Q: A phenylalanine sits on a loop of the target, a DUF2017 domain-containing protein, beside helices that mix greasy and charged side chains. What suits this site?

Target: MRTWTRKNSLGGLKLRSEMDAHEAAVLRSLVTSVSGLLEERAASAPTDELAALTGLRTGNSETPSDEVLARLLPDFQRPDPDKADSGDDTERGNVNSALRSLHEPDIIDDKLAAGSVILQTVPAEGGKVVLTPEQADAWLAGLNDVRLALGTNLGIDSDTPDEVDPDDPRAPHYDVYHWLTWMQDSLVQALIA

Starting minibinder: SKEEVIEEVIEVIKEKYPLYNIDIEEVREELKELKELDVKKVKKLLKVNPPTPNLVYDIIAFF

Computed backbone of the complex, before any changes:
Amino acid sequence: MRTWTRKNSLGGLKLRSEMDAHEAAVLRSLVTSVSGLLEERAASAPTDELAALTGLRTGNSETPSDEVLARLLPDFQRPDPDKADSGDDTERGNVNSALRSLHEPDIIDDKLAAGSVILQTVPAEGGKVVLTPEQADAWLAGLNDVRLALGTNLGIDSDTPDEVDPDDPRAPHYDVYHWLTWMQDSLVQALIA
Amino acid sequence: SKEEVIEEVIEVIKEKYPLYNIDIEEVREELKELKELDVKKVKKLLKVNPPTPNLVYDIIAFF
Repeated sequence: MRTWTRKNSLGGLKLRSEMDAHEAAVLRSLVTSVSGLLEERAASAPTDELAALTGLRTGNSETPSDEVLARLLPDFQRPDPDKADSGDDTERGNVNSALRSLHEPDIIDDKLAAGSVILQTVPAEGGKVVLTPEQADAWLAGLNDVRLALGTNLGIDSDTPDEVDPDDPRAPHYDVYHWLTWMQDSLVQALIA
Repeated sequence: SKEEVIEEVIEVIKEKYPLYNIDIEEVREELKELKELDVKKVKKLLKVNPPTPNLVYDIIAFF
């Protein structure tokens, strides 16, 4: 995959790259997987008749049990360290449930919209990628989601070494994770230049 | 200056994340450890992503 570059023309700013058919297939697969997970989460939301009567959309109030979903849709308020050991943080739990119910549907919609832009602009059999600044912003958001999802499945954190044992059965998945990391950095660099 | 860009990031956090309990001084100290270019990247990534509390810390740790 080529480094992202800027091109200014009379048609405005474009962000350009090029990827092969394998890279395009991997990216489509990752985005489709994350989008499917988010759609299942949205579909599991309970219906509230009072919210429906007021036009207010509500979603799930509880933290996802799925580890990847919990990473993509974290709690709004971090736990109080003083109460975490006792497990008694009821007020914060209630605030998190309320904020999640009110905001998670829109957060999911925004994430799905970003994934849709990637799927519409990724070259079907590889080749050139040409994005408007708005499409590039959607790519940055969608790449962050797939990178976090893959990183969670691989157990990656800030202490994870950059190099992976080539005999590790997961070595190809770490290569994809590093490729996503490089791509996000390359695209944000081109956008702020 | 790097200090100006750091304060711009703080303003994005305050505008986009008002309902979260983000430690602004912790974030400021983390941003001081980054290169100015990386602080600009943090600003952009925070603007384009939906607002979630762990995103602030995850994006800073990326750099």

A: The 63-residue binder meets it mainly through two loops and its third and fourth helices; residues numbered above 63 are the target's. All structures and outcomes here are computed predictions, with nothing measured in a lab. Each design is built on the best so far, the reference, and compared with it.

Q: Is binding predicted to improve with Leu37→Val/Pro51→Leu?

A: No, it stays about the same. In helix 3, the shorter Val37 only grazes target Gln189, where leucine rested, and either residue at loop position 51 just skims Ile107. The starting design remains the reference.

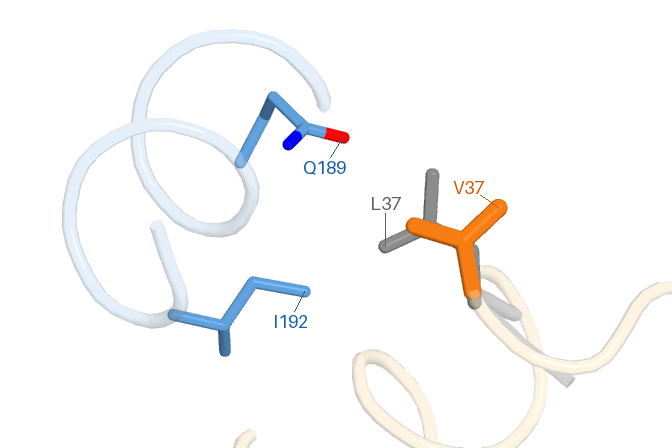
Leu37→Val near target Gln189 and Ile192, with the old side chain gray, the new one orange and target residues blue. Only one of the repeated predictions is pictured each time, with dashes for its possible hydrogen bonds; the text counts only contacts that most of the models share.

Q: If built, would Lys41→Ala/Lys44→Ile beat the reference?

A: Probably not; it is predicted to fall short. These helix 3 lysines form salt bridges with target Asp185 and Asp137, respectively, while lying against Val188. Both bridges disappear, which plausibly explains the loss, although Ile44 still touches Leu191 and Ile192.

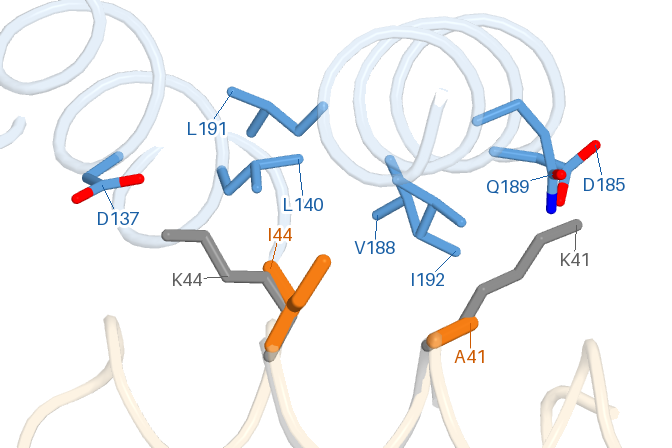
Lys41→Ala/Lys44→Ile beside target Asp137, Asp185 and Val188.

Q: Can I order Lys44→Tyr/Tyr57→Phe/Phe62→Leu without losing binding?

A: Yes, predicted binding holds steady. Tyr44 replaces the salt bridge to target Asp137 with a hydrogen bond and keeps the hydrophobic contacts. In helix 4, Phe57 lacks the hydroxyl that bonded to Arg78, and Leu62 retains only Arg147 and Thr181. These swaps are set aside.

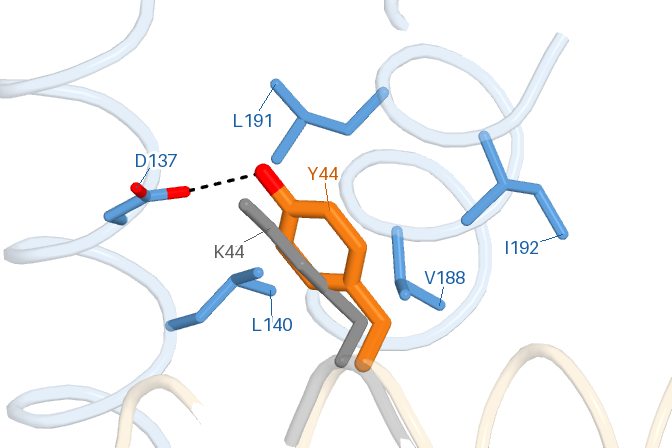
Lys44→Tyr among target Asp137, Leu140, Leu191 and Ile192.

Q: What's the likely effect of Val48→Asp/Pro50→Glu?

A: A large loss in predicted binding. Val48 lay against target Asp137 and Leu140, and Pro50 against Asp110. The new acids may be repelled by those aspartates, but the variant cannot be placed reliably, so its contacts are unknown.

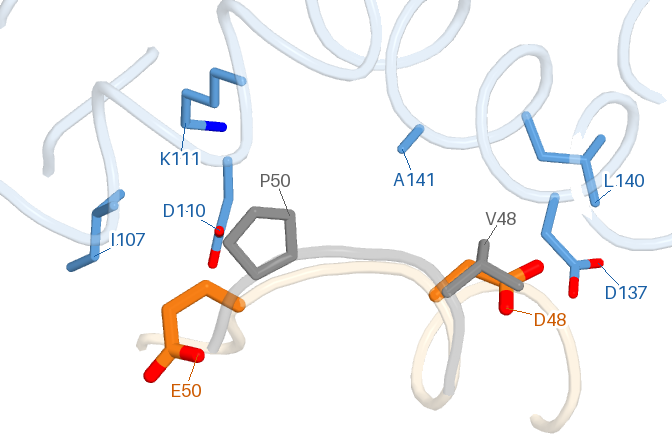
Val48→Asp/Pro50→Glu with target Asp110, Asp137 and Leu140.

Q: True or false: Glu26→Arg/Leu45→Phe would favor binding.

A: False; modelled binding is essentially unaffected. Arg26, in helix 2, turns a salt bridge with target Arg78 into a meeting of like charges, while Phe45 keeps leucine's contacts with Leu140, Gln184 and Val188. That bridge may matter little, or the swaps may offset each other.

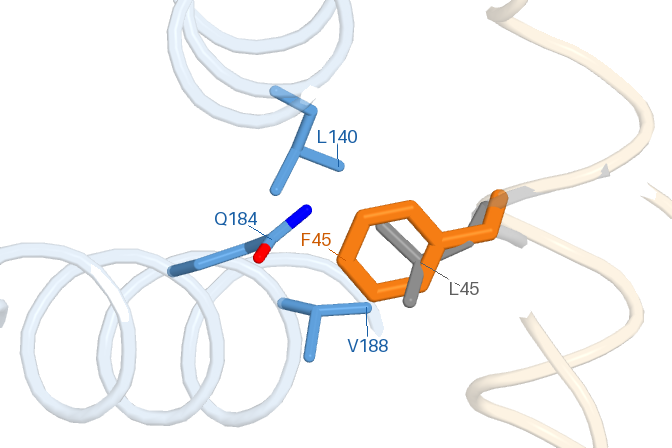
Leu45→Phe against target Leu140, Gln184 and Val188.

Q: Does Pro50→Val/Asn54→Ile make the binder less sticky?

A: No, it is predicted to be stickier, and this becomes the reference. Loop residue 50 moves from target Asp110 to Ala141, a reasonable nonpolar partner for valine. Residue 54 leaves Pro74 and only brushes Asn144 and Leu148. Binder Asn21 also gains a backbone hydrogen bond with Phe76, so the benefit may come from the interface resettling.

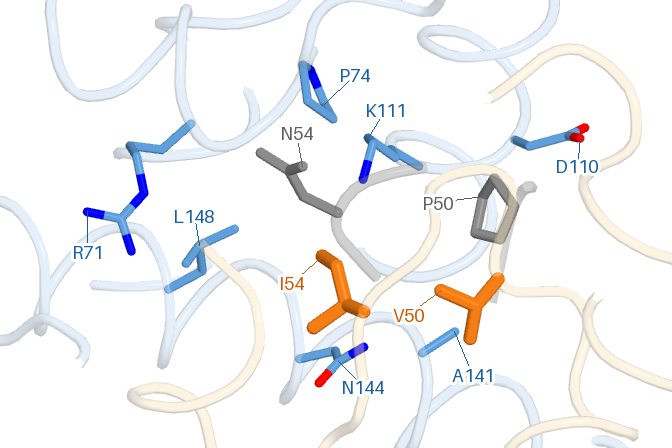
Pro50→Val/Asn54→Ile with target Pro74, Asp110, Ala141 and Leu148.

Q: Is the target expected to be bound better with Leu19→Phe/Ile60→Val?

A: No, far worse. Loop residue Leu19 nestled against target Phe76 and His103, its backbone bonded to Gln77. Phe19 merely grazes Phe76 and Leu99, perhaps because the ring fits poorly. Position 60 has no lasting target contact either way, though it could affect the binder's fold.

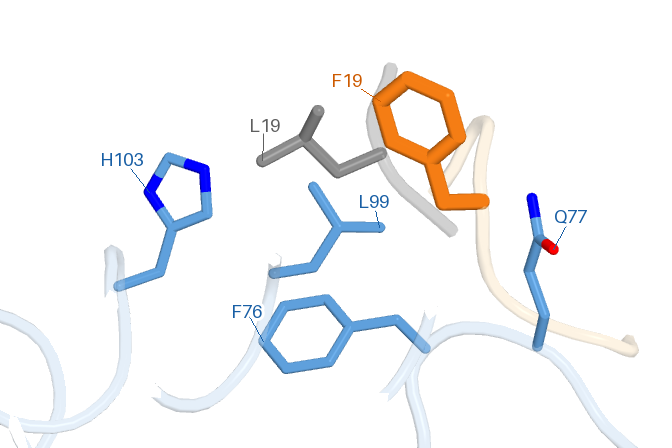
Leu19→Phe near target Phe76, Gln77, Leu99 and His103.

Q: Would a Leu37→Asn/Phe62→Met design outdo the reference?

A: Most likely, yes, by the prediction, and both swaps carry forward. In the outgoing reference, neither position holds a steady contact. Now Asn37 hydrogen-bonds to target Gln189, amide to amide, and flexible Met62 lies along Arg147, Thr181 and Gln184. Either could supply the gain.

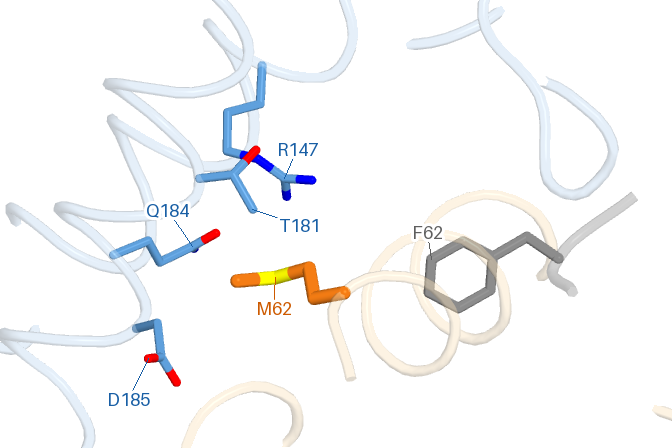
Phe62→Met near target Arg147, Thr181 and Gln184, with the old binder laid onto the new pose.

Q: Is Tyr20→Phe/Val50→Pro/Ile54→Ser safe to order?

A: Yes, binding is expected to hold level. Phe20 keeps target Phe76 but lets go of Asp75, Pro50 regains Asp110, and the small Ser54 loosens contact with Arg71 and Pro74. Gains and losses may cancel, and the reference stands.

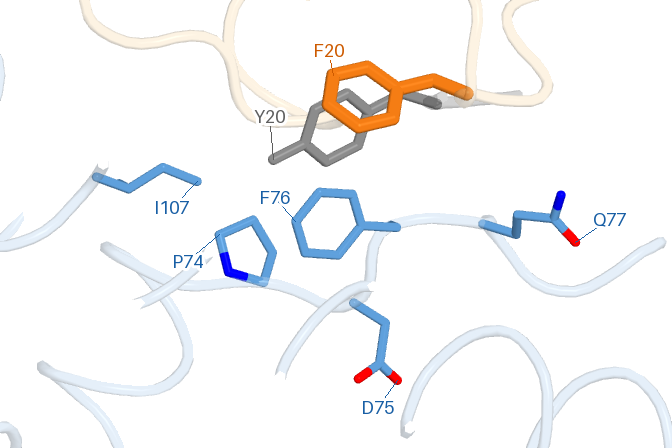
Tyr20→Phe beside target Asp75 and Phe76.

Q: What should I expect from Leu55→Met/Met62→Gln?

A: No real change in predicted binding. In helix 4, residue 55 trades target Asn144 for Asp145 and Leu148, while Gln62 keeps only Arg147. Methionine's wider reach at 62 may be dispensable here. Neither swap is kept.

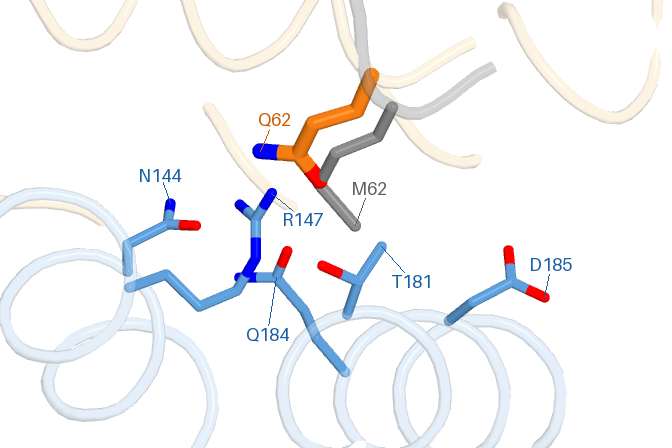
Met62→Gln near target Arg147, Thr181 and Gln184.

Q: True or false: Lys41→Gln/Met62→Asn would help binding.

A: False; it is predicted to hurt badly. Neutral Gln41 still touches target Val188 but loses the Asp185 salt bridge, and the short Asn62 hardly reaches Arg147 and Gln184. Binder Asn37 also loses its hydrogen bond. The missing charge is a plausible cause, though it is not isolated.

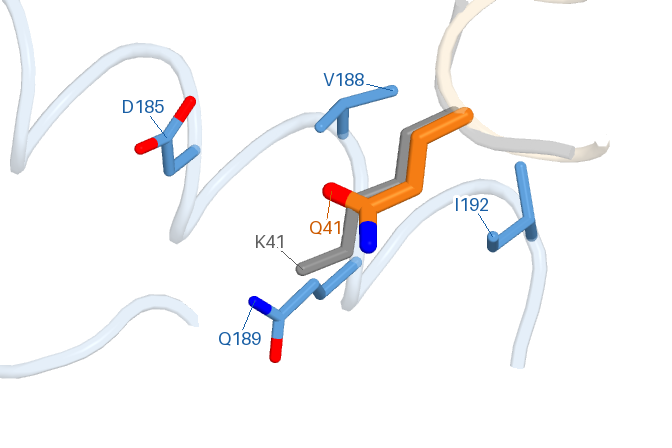
Lys41→Gln beside target Asp185, Val188 and Gln189.

Q: With Leu45→Arg/Val48→Leu, does the binder lose its grip?

A: Yes, its modelled grip is far weaker. Arg45 gains a hydrogen bond to target Asn144 but abandons Leu140 and Gln184, whereas Leu48 keeps valine's partners. Putting a charge on the greasy patch around Leu140 and Val188 probably costs more than that bond repays.

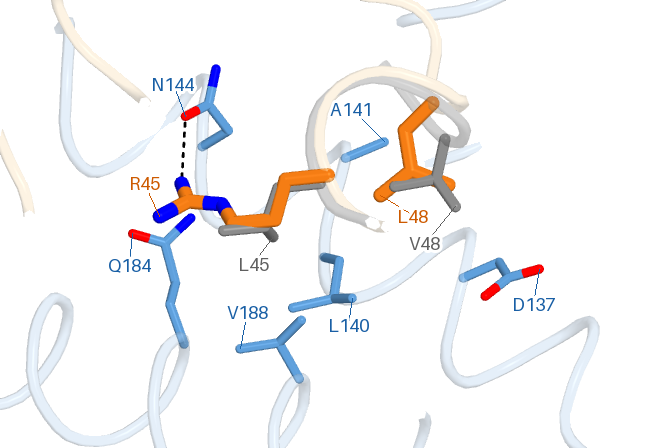
Leu45→Arg/Val48→Leu among target Leu140, Asn144 and Val188.

Q: Does predicted binding improve with Tyr20→Phe/Lys44→Tyr/Pro53→Ser?

A: Yes, and this becomes the reference. Pro53 touched target Arg78; Ser53 adds Phe76 and a hydrogen bond to the Asp75 backbone, which proline cannot donate. Tyr44 again bonds to Asp137 over the hydrophobic patch, and Phe20 stays on Phe76. Both aromatic swaps appeared earlier in neutral designs, hinting at serine, but their companions differed, so credit remains shared.

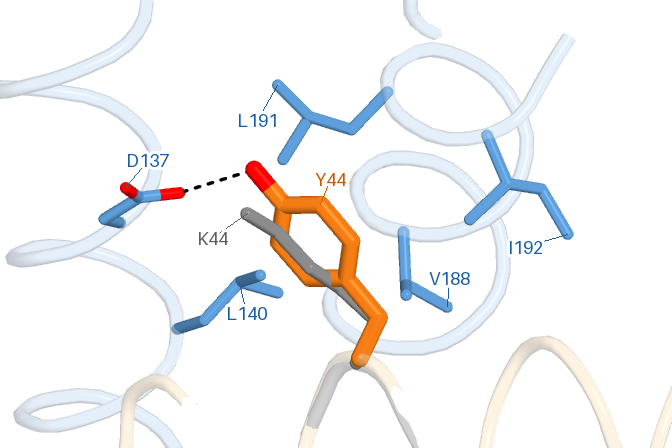
Lys44→Tyr against target Asp137, Leu140, Val188 and Ile192.

Q: If made, would Asn21→Val/Lys40→Trp/Phe63→Lys surpass the reference?

A: Probably not; it is predicted to fall far short. Asn21 hydrogen-bonded to the backbone of target Arg78, which valine's side chain cannot do, while Lys40 and Phe63 only skimmed Ile192 and Asp185. No trustworthy bound arrangement emerges, leaving the cause uncertain.

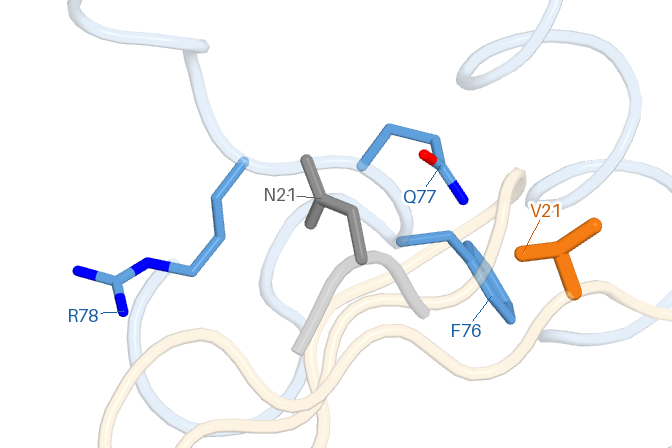
Asn21→Val near target Phe76, Gln77 and Arg78, with the variant laid onto the earlier design's pose.

Q: Can I order Leu19→Asp/Leu45→Tyr/Ser53→Tyr without worry?

A: No, computed binding drops sharply. Asp19 makes a backbone bond to target Gln77 but gives up leucine's packing with Phe76 and His103. Tyr53 loses the Asp75 bond, while Tyr45 keeps its packing and bonds to Gln184. The two loop swaps look the likelier culprits.

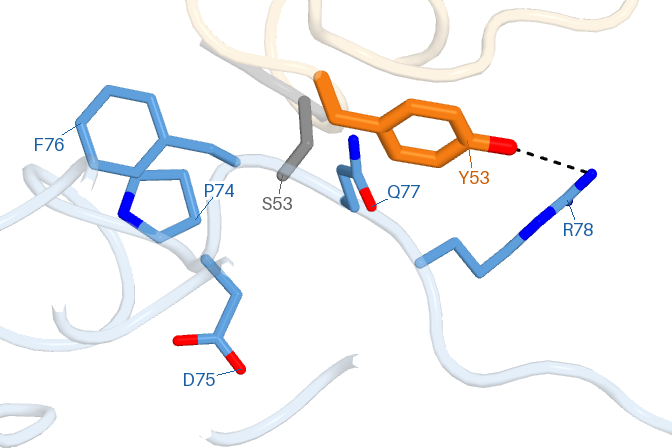
Ser53→Tyr beside target Asp75, Phe76 and Arg78.

Q: What is Lys40→Met/Lys41→Thr/Asn49→Arg likely to do?

A: Weaken predicted binding greatly. It removes the lysine that pairs with target Asp185 and puts a bulky arginine where Asn49 fitted against Ala141 and Asn144. Either might be responsible, but the modelled complex is too uncertain to show new contacts.

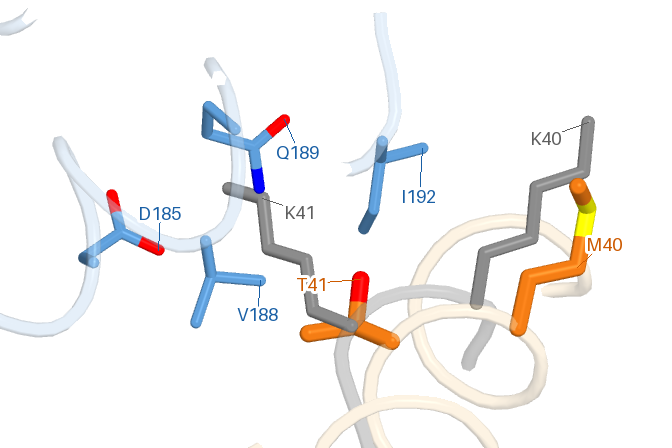
Lys40→Met/Lys41→Thr with target Asp185, Val188 and Ile192.

Q: True or false: Asp58→Tyr/Met62→Gln would strengthen binding.

A: False; it is predicted to weaken it. Asp58 formed a salt bridge with target Arg71 and touched Leu148, while Met62 met Arg147 and Gln184. Neither replacement keeps a stable contact, and the binder shifts. Since Gln62 was tolerated earlier, the lost bridge is the stronger suspect.

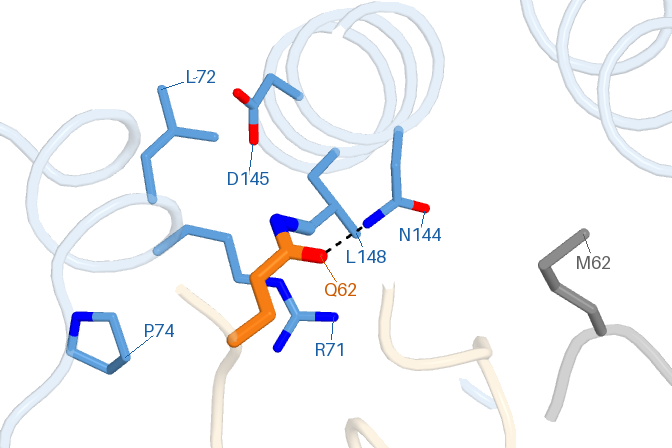
Met62→Gln with target Arg71, Asn144 and Leu148, the old binder laid onto the new pose.

Q: Which design comes out best overall?

A: The one carrying Tyr20→Phe/Leu37→Asn/Lys44→Tyr/Pro50→Val/Pro53→Ser/Asn54→Ile/Phe62→Met. Its interface is confidently modelled, and its predicted binding is far better than the start's.

Final sequence: SKEEVIEEVIEVIKEKYPLFNIDIEEVREELKELKENDVKKVKYLLKVNVPTSILVYDIIAMF

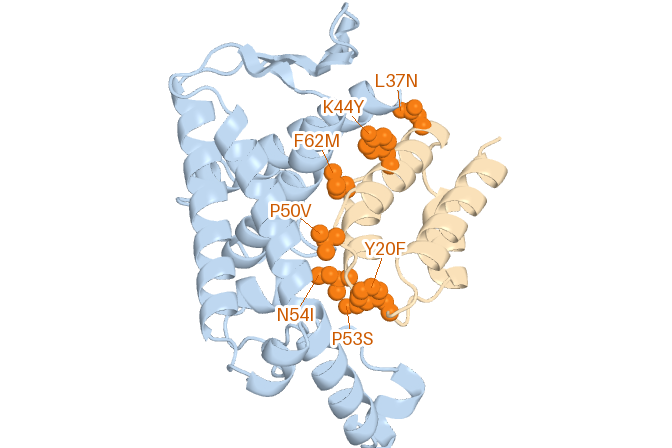
The whole final complex, with the target pale blue, the binder pale orange and side chains that differ from the start as orange spheres.

Q: So what does this target want from a binder?

A: Because swaps came in groups, individual roles are inferred. On binder helix 3, the predictions favor Lys41 opposite target Asp185, hydrophobic residues at 45 and 48 over Leu140, and tyrosine or lysine at 44, bonding to Asp137 while covering Val188, Leu191 and Ile192. Around target Phe76, they favor binder Leu19, an aromatic ring at 20, and small hydrogen-bonding residues, Asn21 and Ser53, to engage the loop's backbone. Binder Asp58 supplies the acid for target Arg71. Asn37, Val50, Ile54 and Met62 accompany gains, though those positions tolerate alternatives.

The predictions disfavor designs that remove Lys41, Asn21 or Asp58, put a ring or an acid at 19, bring arginine to 45, or set acids at 48 and 50 near the target's aspartates.